Design of a nanobody against an anti-sigma factor antagonist

The target was an anti-sigma factor antagonist from Rhizocola hellebori, possibly a single domain of it: MYVEAAIQAAHTASVRIVGELTFESVAEAREQLRALIDAGCRHLVVDIGRLDFCDSTGLGLLLQLRAELIDGAGCLELRGAHGQPRRILDITGAHILFTAAERHRTTSPATSSGRMGVGSH

The starting binder was a 121-residue nanobody: DVQLQESGGGSVQAGGSLTLSCTASGLDSRLYSLGWYRQAPGKERELIATISPNGIKIYKDSVQGRFIITRDNTGDNTKSTVTLQMNRLKPEDTAVYYCNTRRVRTDDQTWGQGTRVTVSS

Modelled complex:
């Protein structure tokens, strides 16, 4: 298991988790994600498209950090869930927490397309 | 009270290298993330590199592979020196660079006064 992380903007970071997120590997992932939060990132985009396996400890990490970020007016997005990690999200019902955020974000561009807002003409 | 001393800026031709240094004192270094921000004229200040208390390094995509952040804490943890080695500099890297300390959990920050870096073609 390894983690690739990069700062994208002042408060946004991207993370890719590769391999397996389990009780044996979660400490390294926690340190990487914690380092981003401690550096002031509040919007984490976590790509699990190359995550092959996730146990309850791995899911627990993602849920704990999501809750902490929401408390700080931030967010944690999950992208690319498939295979066994997707099944764990579905079985536990946790997919609603992450899929709902994706669903809302996906629909926003269409609703905002017709107006430049307060930005005058 | 955290105090910062910055050094190392200047002018260099494209393709060159510079090293920025910042010494932080008046802190417990185990409780602080250290980082470098930069601000180009007319742009917002952006985080470009951060290093956690336990040494995890994270970079903005545009500097990954070219910049190297390191930190060195004194044995009594009362001072930290954070260094940014900037290689293969581009004109787009021209900015004022700011050292930053951020206390983990409380998000209290201290900023350096800024160090100008100019990269000419």
């Amino acid at each position: 298991m390894y983690v690739e992380a990069a700062i994208q903007a002042a408060h946004t970071a991207s993370v890719r988790i590769v391999g397996e997120l389990t009780f044996e590997s979660v400490a390294e992932a926690r340190e990487q994600l914690r380092a981003l939060i401690d550096a002031g990132c509040r919007h984490l985009v976590v790509d699990i498209g190359r995550l092959d396996f996730c146990d309850s400890t791995g899911l627990g990490l993602l849920l704990q950090l999501r809750a902490e970020l929401i408390d700080g007016a931030g967010c944690l997005e999950l992208r690319g869930a498939h295979g066994q990690p997707r099944r764990i999200l579905d079985i536990t019902g946790a997919h609603i927490l992450f899929t709902a955020a994706e669903r809302h974000r996906t629909t926003s561009p269409a609703t905002s397309s017709g107006r430049m807002g307060v930005g005058s003409h | 009270d955290v105090q910062l001393q910055e050094s190392g800026g200047g002018s260099v031709q494209a393709g060159g290298s510079l090293t920025l240094s910042c010494t932080a004192s008046g802190l417990d270094s185990r409780l602080y993330s250290l980082g470098w921000y930069r601000q180009a004229p007319g742009k917002e200040r952006e985080l470009i590199a951060t290093i956690s208390p336990n040494g995890i390094k994270i970079y903005k995509d545009s500097v990954q592979g070219r910049f190297i952040i390191t930190r060195d804490n004194t044995g009594d943890n009362t001072k930290s020196t954070v260094t940014l080695q900037m290689n293969r500099l581009k004109p787009e890297d021209t900015a004022v660079y700011y050292c930053n300390t951020r206390r983990v959990r409380t998000d209290d920050q201290t900023w350096g006064q800024g160090t100008r870096v100019t990269v000419s073609s």

The site comprised the target's N-terminal strand (Y2 to Q8) and a neighboring helix (E28 to A39). At the start, the nanobody's CDR2 lay across both, the framework residues just after it met the end of the strand, and CDR3 reached the helix's C-terminal end. Numbering is sequential along each chain, with no antibody scheme applied. All structures and binding outcomes here were computed, and none was measured experimentally.

Variant 1. S52R was predicted to be strongly deleterious relative to the starting design. In CDR2, S52 had packed against A35 on the target helix, and with arginine there the complex could not be modelled with confidence. A serine so close to a helix probably left little room for a long, charged side chain.

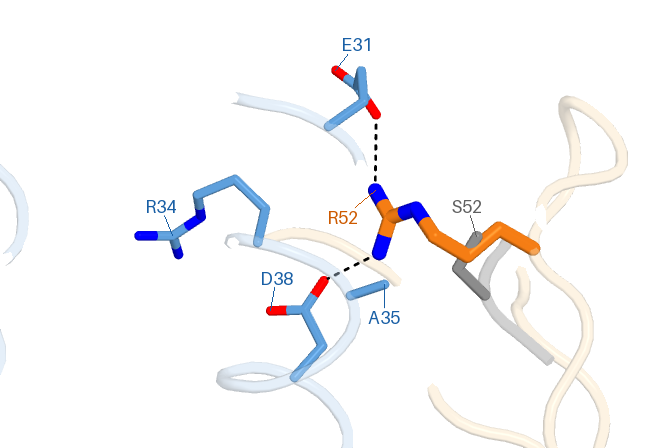
S52R near target E31, R34, A35 and D38, with the old side chain in gray, the new one in orange and target residues in blue, as in all close-ups. Here and below, any dashes link polar atoms that lie close in one sampled model; only those that persist from model to model count as bonds in the text.

Variant 2. I56L ranked far lower than the starting design. The CDR2 isoleucine had rested on target E31, Q32 and A35, whereas leucine gave no reliable pose. The two residues share size and hydrophobicity and differ in branching, so shape may have mattered, but the contacts did not explain so large a loss.

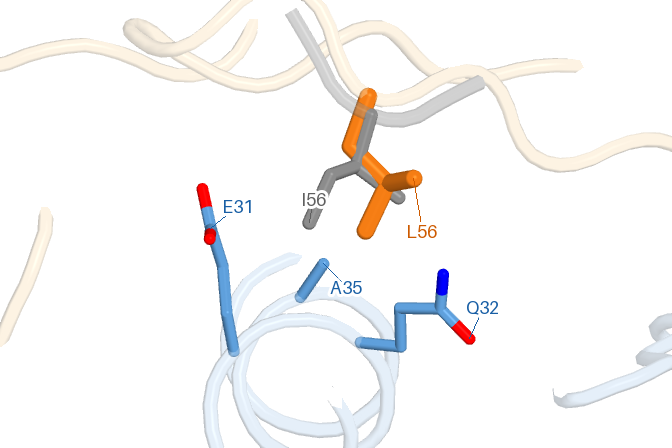
I56L with target E31, Q32 and A35.

Variant 3. The calculation strongly disfavored Y59G. Y59, in CDR2, had made a backbone-to-backbone hydrogen bond with target I7, and the variant had no dependable binding mode. Glycine can form the same bond, but its flexibility may have loosened the segment that has to align with the target strand.

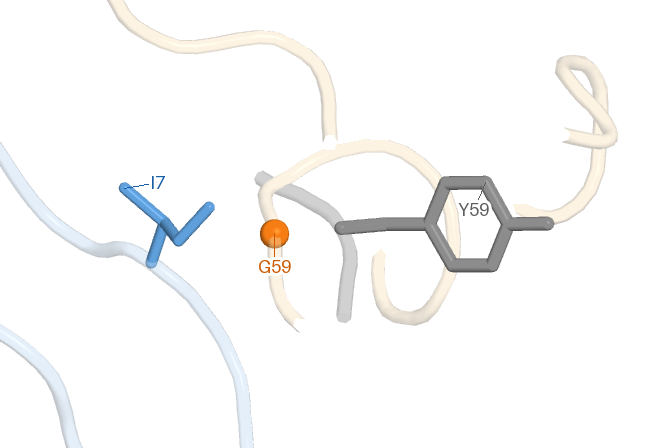
Y59G beside target I7, with the two designs superimposed.

Variant 4. I58V+R102K was expected to hurt badly. I58 in CDR2 had bridged strand and helix, contacting target A5, A6, I7, A35 and L36. R102 in CDR3 had lain against target A39 and G40 and hydrogen-bonded to the A39 backbone. Both replacements shorten the side chain while keeping its character, yet the pose became uncertain. Either could have been responsible.

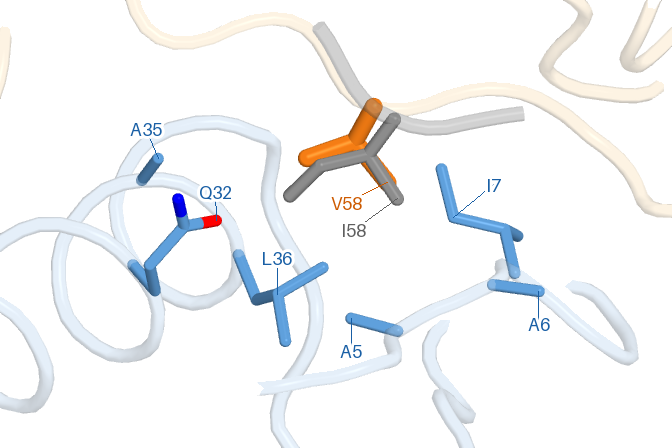
I58V among target A5, A6, I7, Q32, A35 and L36.

Variant 5. V104T was predicted to be neutral, and the starting design remained the current lead. This CDR3 position packed against target D38 as either valine or threonine, which have nearly the same shape. The binder's R105 gained a backbone hydrogen bond to D38, but R102 and R105 also came near the like charges of target R42 and R34, respectively. These effects may have cancelled.

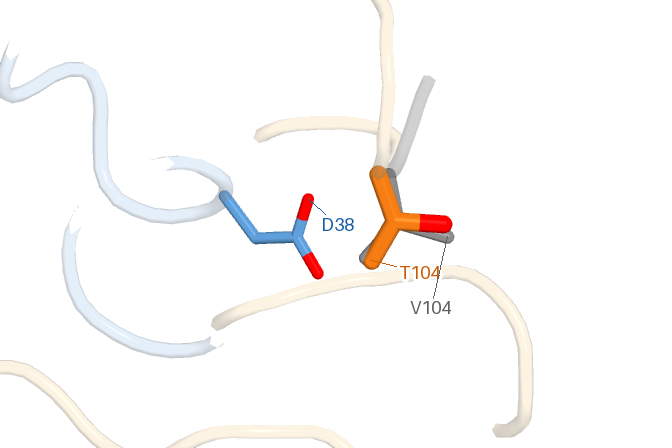
V104T against target D38.

Variant 6. I58R+D107G ranked far below the current lead, and no trustworthy pose emerged. Arginine put a charge where I58 had met the hydrophobic side chains of target I7 and L36, while glycine removed the salt bridge from D107 in CDR3 to target R42. Burying a charge seemed the likelier problem, although the two were not separated.

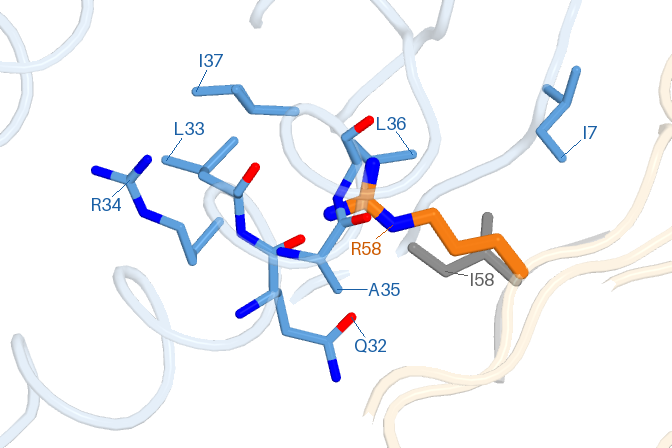
I58R near target I7 and helix residues Q32 to I37, with the two designs superimposed.

Variant 7. R102L was strongly disfavored by the calculation. Leucine could in principle pack against target A39 and G40 as arginine had, but its side chain cannot donate a hydrogen bond to the A39 backbone. The model no longer placed the binder confidently, suggesting that arginine's reach and polar tip mattered at this end of the helix.

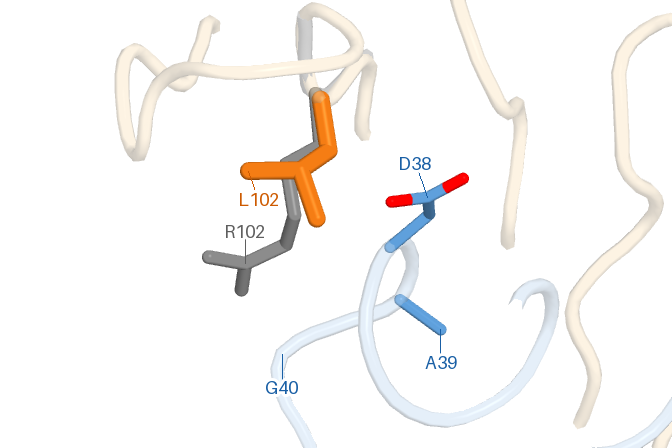
R102L near target D38, A39 and G40, with the two designs superimposed.

Variant 8. A large deleterious effect was predicted for S52D+Y59G, with no convincing complex. Aspartate replaced the serine that had touched target A35, bringing a negative charge toward an acidic helix face. However, Y59G, at the backbone contact with target I7, had been very damaging alone, so little could be learned about aspartate.

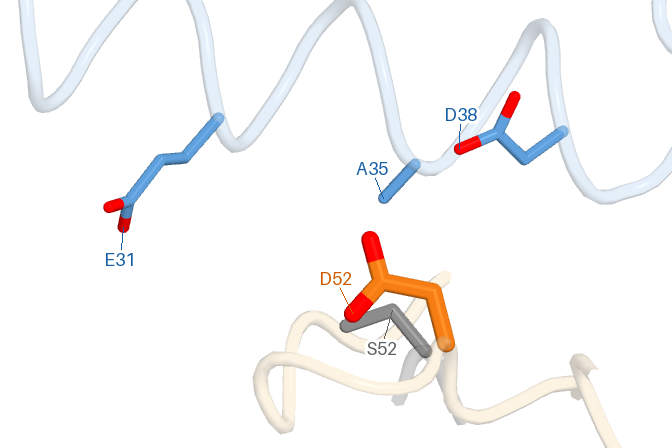
S52D near target E31, A35 and D38, with the two designs superimposed.

Variant 9. I56S+Q109E ranked higher and became the current lead. Where I56 had packed on the target's E31, Q32 and A35, S56 hydrogen-bonded to E28 and the V3 backbone and packed against V3 and Q32. Position 109, in CDR3, had no stable target contact before or after.

The binder shifted toward the N-terminal ends of strand and helix. Its S52 gained a hydrogen bond to target E28, N54 packed against the same glutamate, and K57 paired backbone to backbone with target V3. In exchange, T50 left target A39, and I58 lost A6 and A35 while keeping I7 and L36. A small hydroxyl side chain plausibly let CDR2 approach the strand and form these bonds, though the serine was not tested without Q109E.

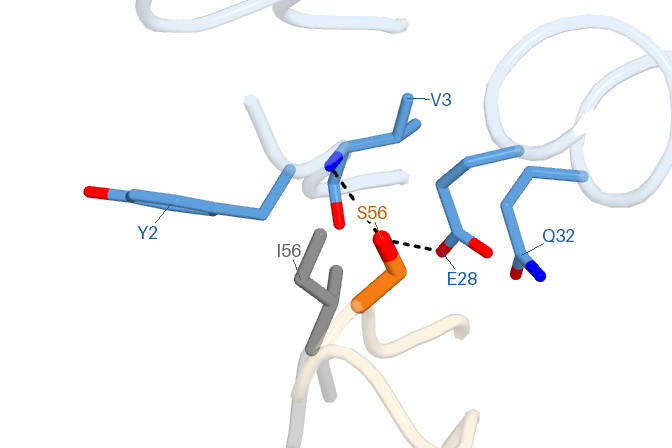
I56S with target Y2, V3, E28 and Q32, with the two designs superimposed.

Variant 10. S56G+I58A was expected to hurt severely. Glycine removed the hydroxyl from the residue that bonded to target V3 and E28, and alanine removed most of the side chain covering target I7 and L36. The binding mode became unreliable, but with a polar and a hydrophobic contact trimmed together, the cost of each was unknown.

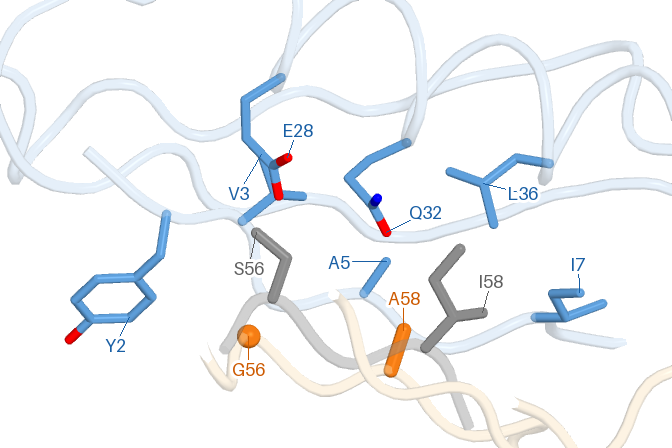
S56G+I58A near target V3, I7, E28, Q32 and L36, with the two designs superimposed.

Variant 11. S33N+S56I ranked much lower than the current lead and lacked a well-defined pose. S33, in CDR1, had only grazed target Q32. Isoleucine at 56 had been accommodated in the starting pose, but it could not supply serine's side-chain hydrogen bonding in the shifted one, beside target V3 and E28. This variant alone could not assign the loss to either substitution.

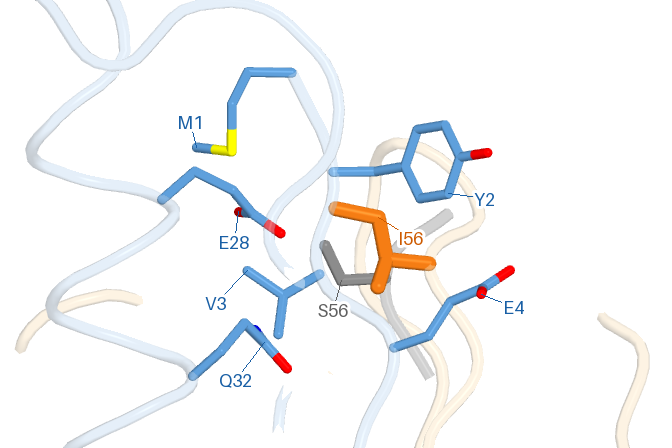
S56I near target M1 to E4, E28 and Q32, with the two designs superimposed.

Variant 12. The calculation heavily disfavored R105D. R105, in CDR3, had made only marginal contact with target E31, yet reversing its charge left the binder's placement in doubt. So slight a contact did not account for the result. Longer-range repulsion from the helix's acidic residues was one possible cause.

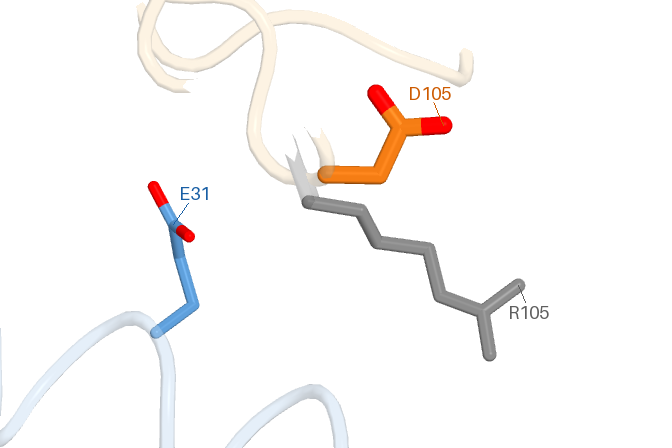
R105D near target E31, with the two designs superimposed.

Variant 13. S33N was predicted to be beneficial and was carried into the current lead. Serine had just brushed target Q32, while the longer asparagine formed a hydrogen bond with target E31, probably giving CDR1 a useful hold on the helix. The binder's D107 also no longer sat near the like charge of target D38. In hindsight, this pointed to S56I as the harmful substitution in variant 11.

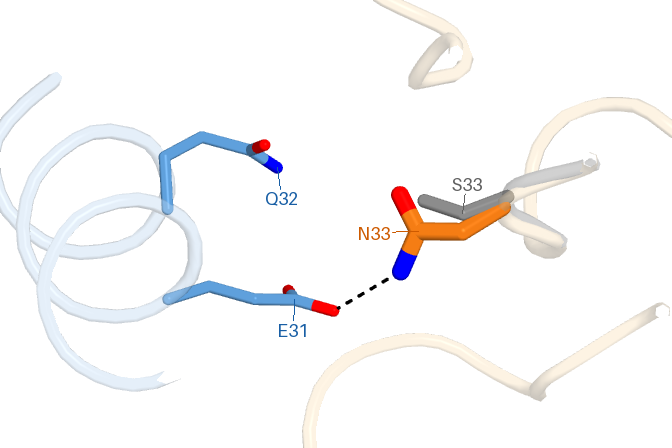
S33N with target E31 and Q32, with the two designs superimposed.

Variant 14. S52H+N54D ranked far lower, and its pose was not credible. Both CDR2 residues had engaged target E28, S52 by a hydrogen bond and N54 by packing. Histidine may have been too bulky, and aspartate would have set one carboxylate beside another. Either or both could have disrupted this polar cluster.

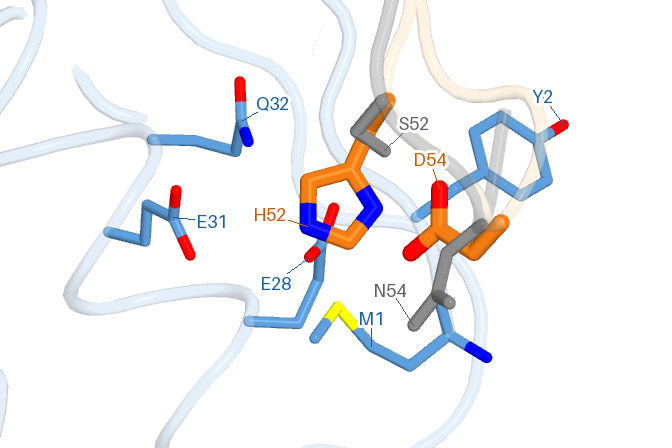
S52H+N54D near target M1, Y2, E28, E31 and Q32, with the two designs superimposed.

Variant 15. S52N was expected to hurt greatly. Asparagine can donate hydrogen bonds, but in place of the serine bonded to target E28 it gave no confident complex. Every replacement tried at 52 was larger than serine, and every variant carrying one ranked far lower, consistent with tight space in both poses.

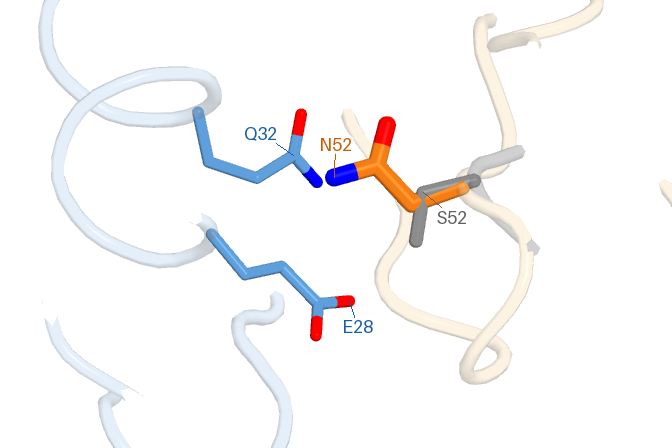
S52N with target E28 and Q32.

Variant 16. N54W+D107Q was predicted to be strongly deleterious, although a pose was still obtained. W54 packed against target E28 as asparagine had, and Q107 lightly touched target E31 and D38, where D107 had by then lacked a steady partner. The binder's N33 gained a hydrogen bond to target Q32 and I58 gained contact with target A5, but S52 lost its bond to E28. The large indole may have disturbed that bond, though the glutamine's share was not isolated.

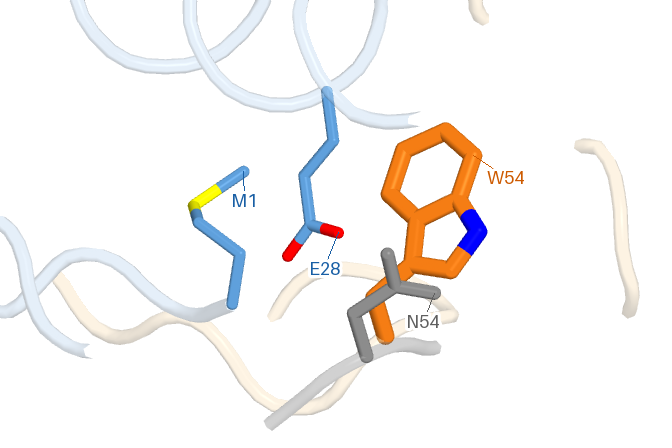
N54W with target M1 and E28.

Variant 17. D107R was favored by the calculation and gave the new current lead. In place of an aspartate with no lasting contact, arginine formed a salt bridge with target E31 and packed against target R34. The binder's R102 gained a salt bridge with target D38, and N33 moved its hydrogen bond from E31 to Q32. A more positive CDR3 appeared to suit the acidic helix face well enough to outweigh the like charge of R34.

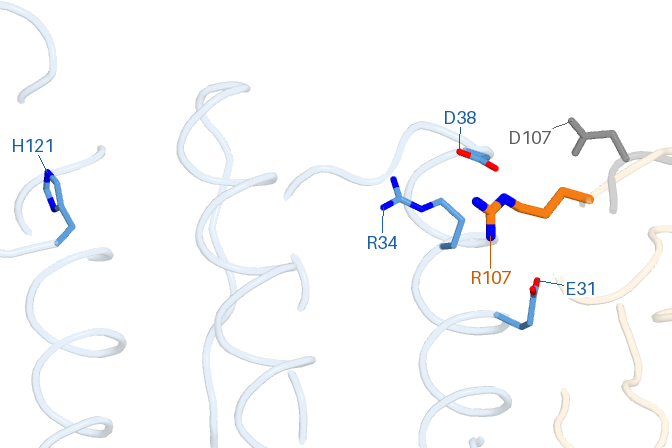
D107R with target E31, R34, D38 and H121.

Variant 18. S56V+R107D ranked far below the current lead, with no reliable pose. Aspartate gave up the salt bridge to target E31, and valine put a branched, nonpolar side chain where serine had bonded to target V3 and E28. Because R107D simply restored the lead from variant 13, which did have a pose, the loss of the pose pointed to valine.

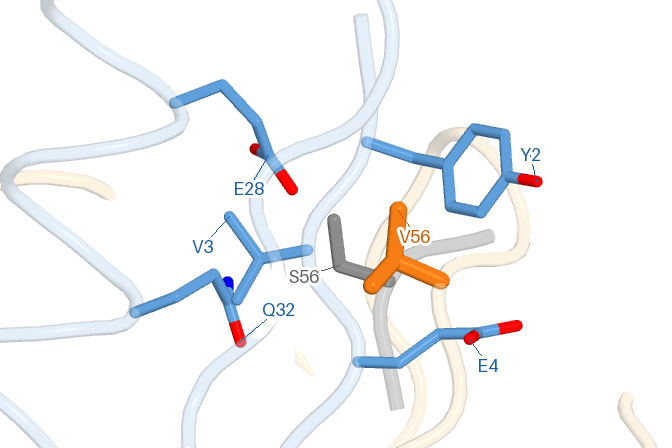
S56V near target Y2, V3, E4, E28 and Q32, with the two designs superimposed.

The best design was variant 17, which carried S33N+I56S+D107R+Q109E. It ranked far higher than the starting design and had a confidently predicted interface.

Its sequence was: DVQLQESGGGSVQAGGSLTLSCTASGLDSRLYNLGWYRQAPGKERELIATISPNGSKIYKDSVQGRFIITRDNTGDNTKSTVTLQMNRLKPEDTAVYYCNTRRVRTRDETWGQGTRVTVSS

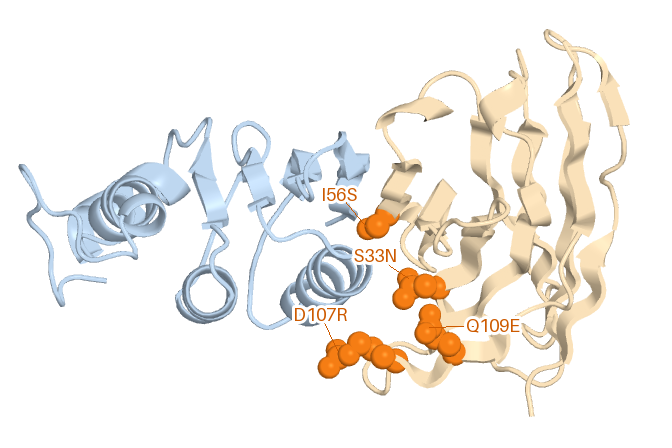
The final complex, with the target in pale blue, the binder in pale orange and side chains that differ from the start as orange spheres.

Against this target, the predictions favored a binder that paired with the N-terminal strand and complemented the acidic helix beside it. The backbones of binder K57, Y59 and D61 hydrogen-bonded along target V3, A5 and I7, and glycine at 59 was disfavored. Binder I58 covered target I7 and L36, with L47 also on I7. No variant with a smaller or charged residue at 58 held up, although each carried a second substitution.

Around target E28, the calculation favored small, neutral hydrogen-bonding side chains: S52, N54 and S56. Along the helix it favored asparagine at 33, reaching Q32, and a basic CDR3, with R107 on E31, R102 on D38 and arginine kept at 105. Position 104 accepted valine or threonine. The changes to avoid, on these predictions, were added bulk at 52, a branched hydrophobic residue at 56 in the shifted pose, leucine at 102 and aspartate at 105 or 107, with weaker evidence against bulk or negative charge at 54.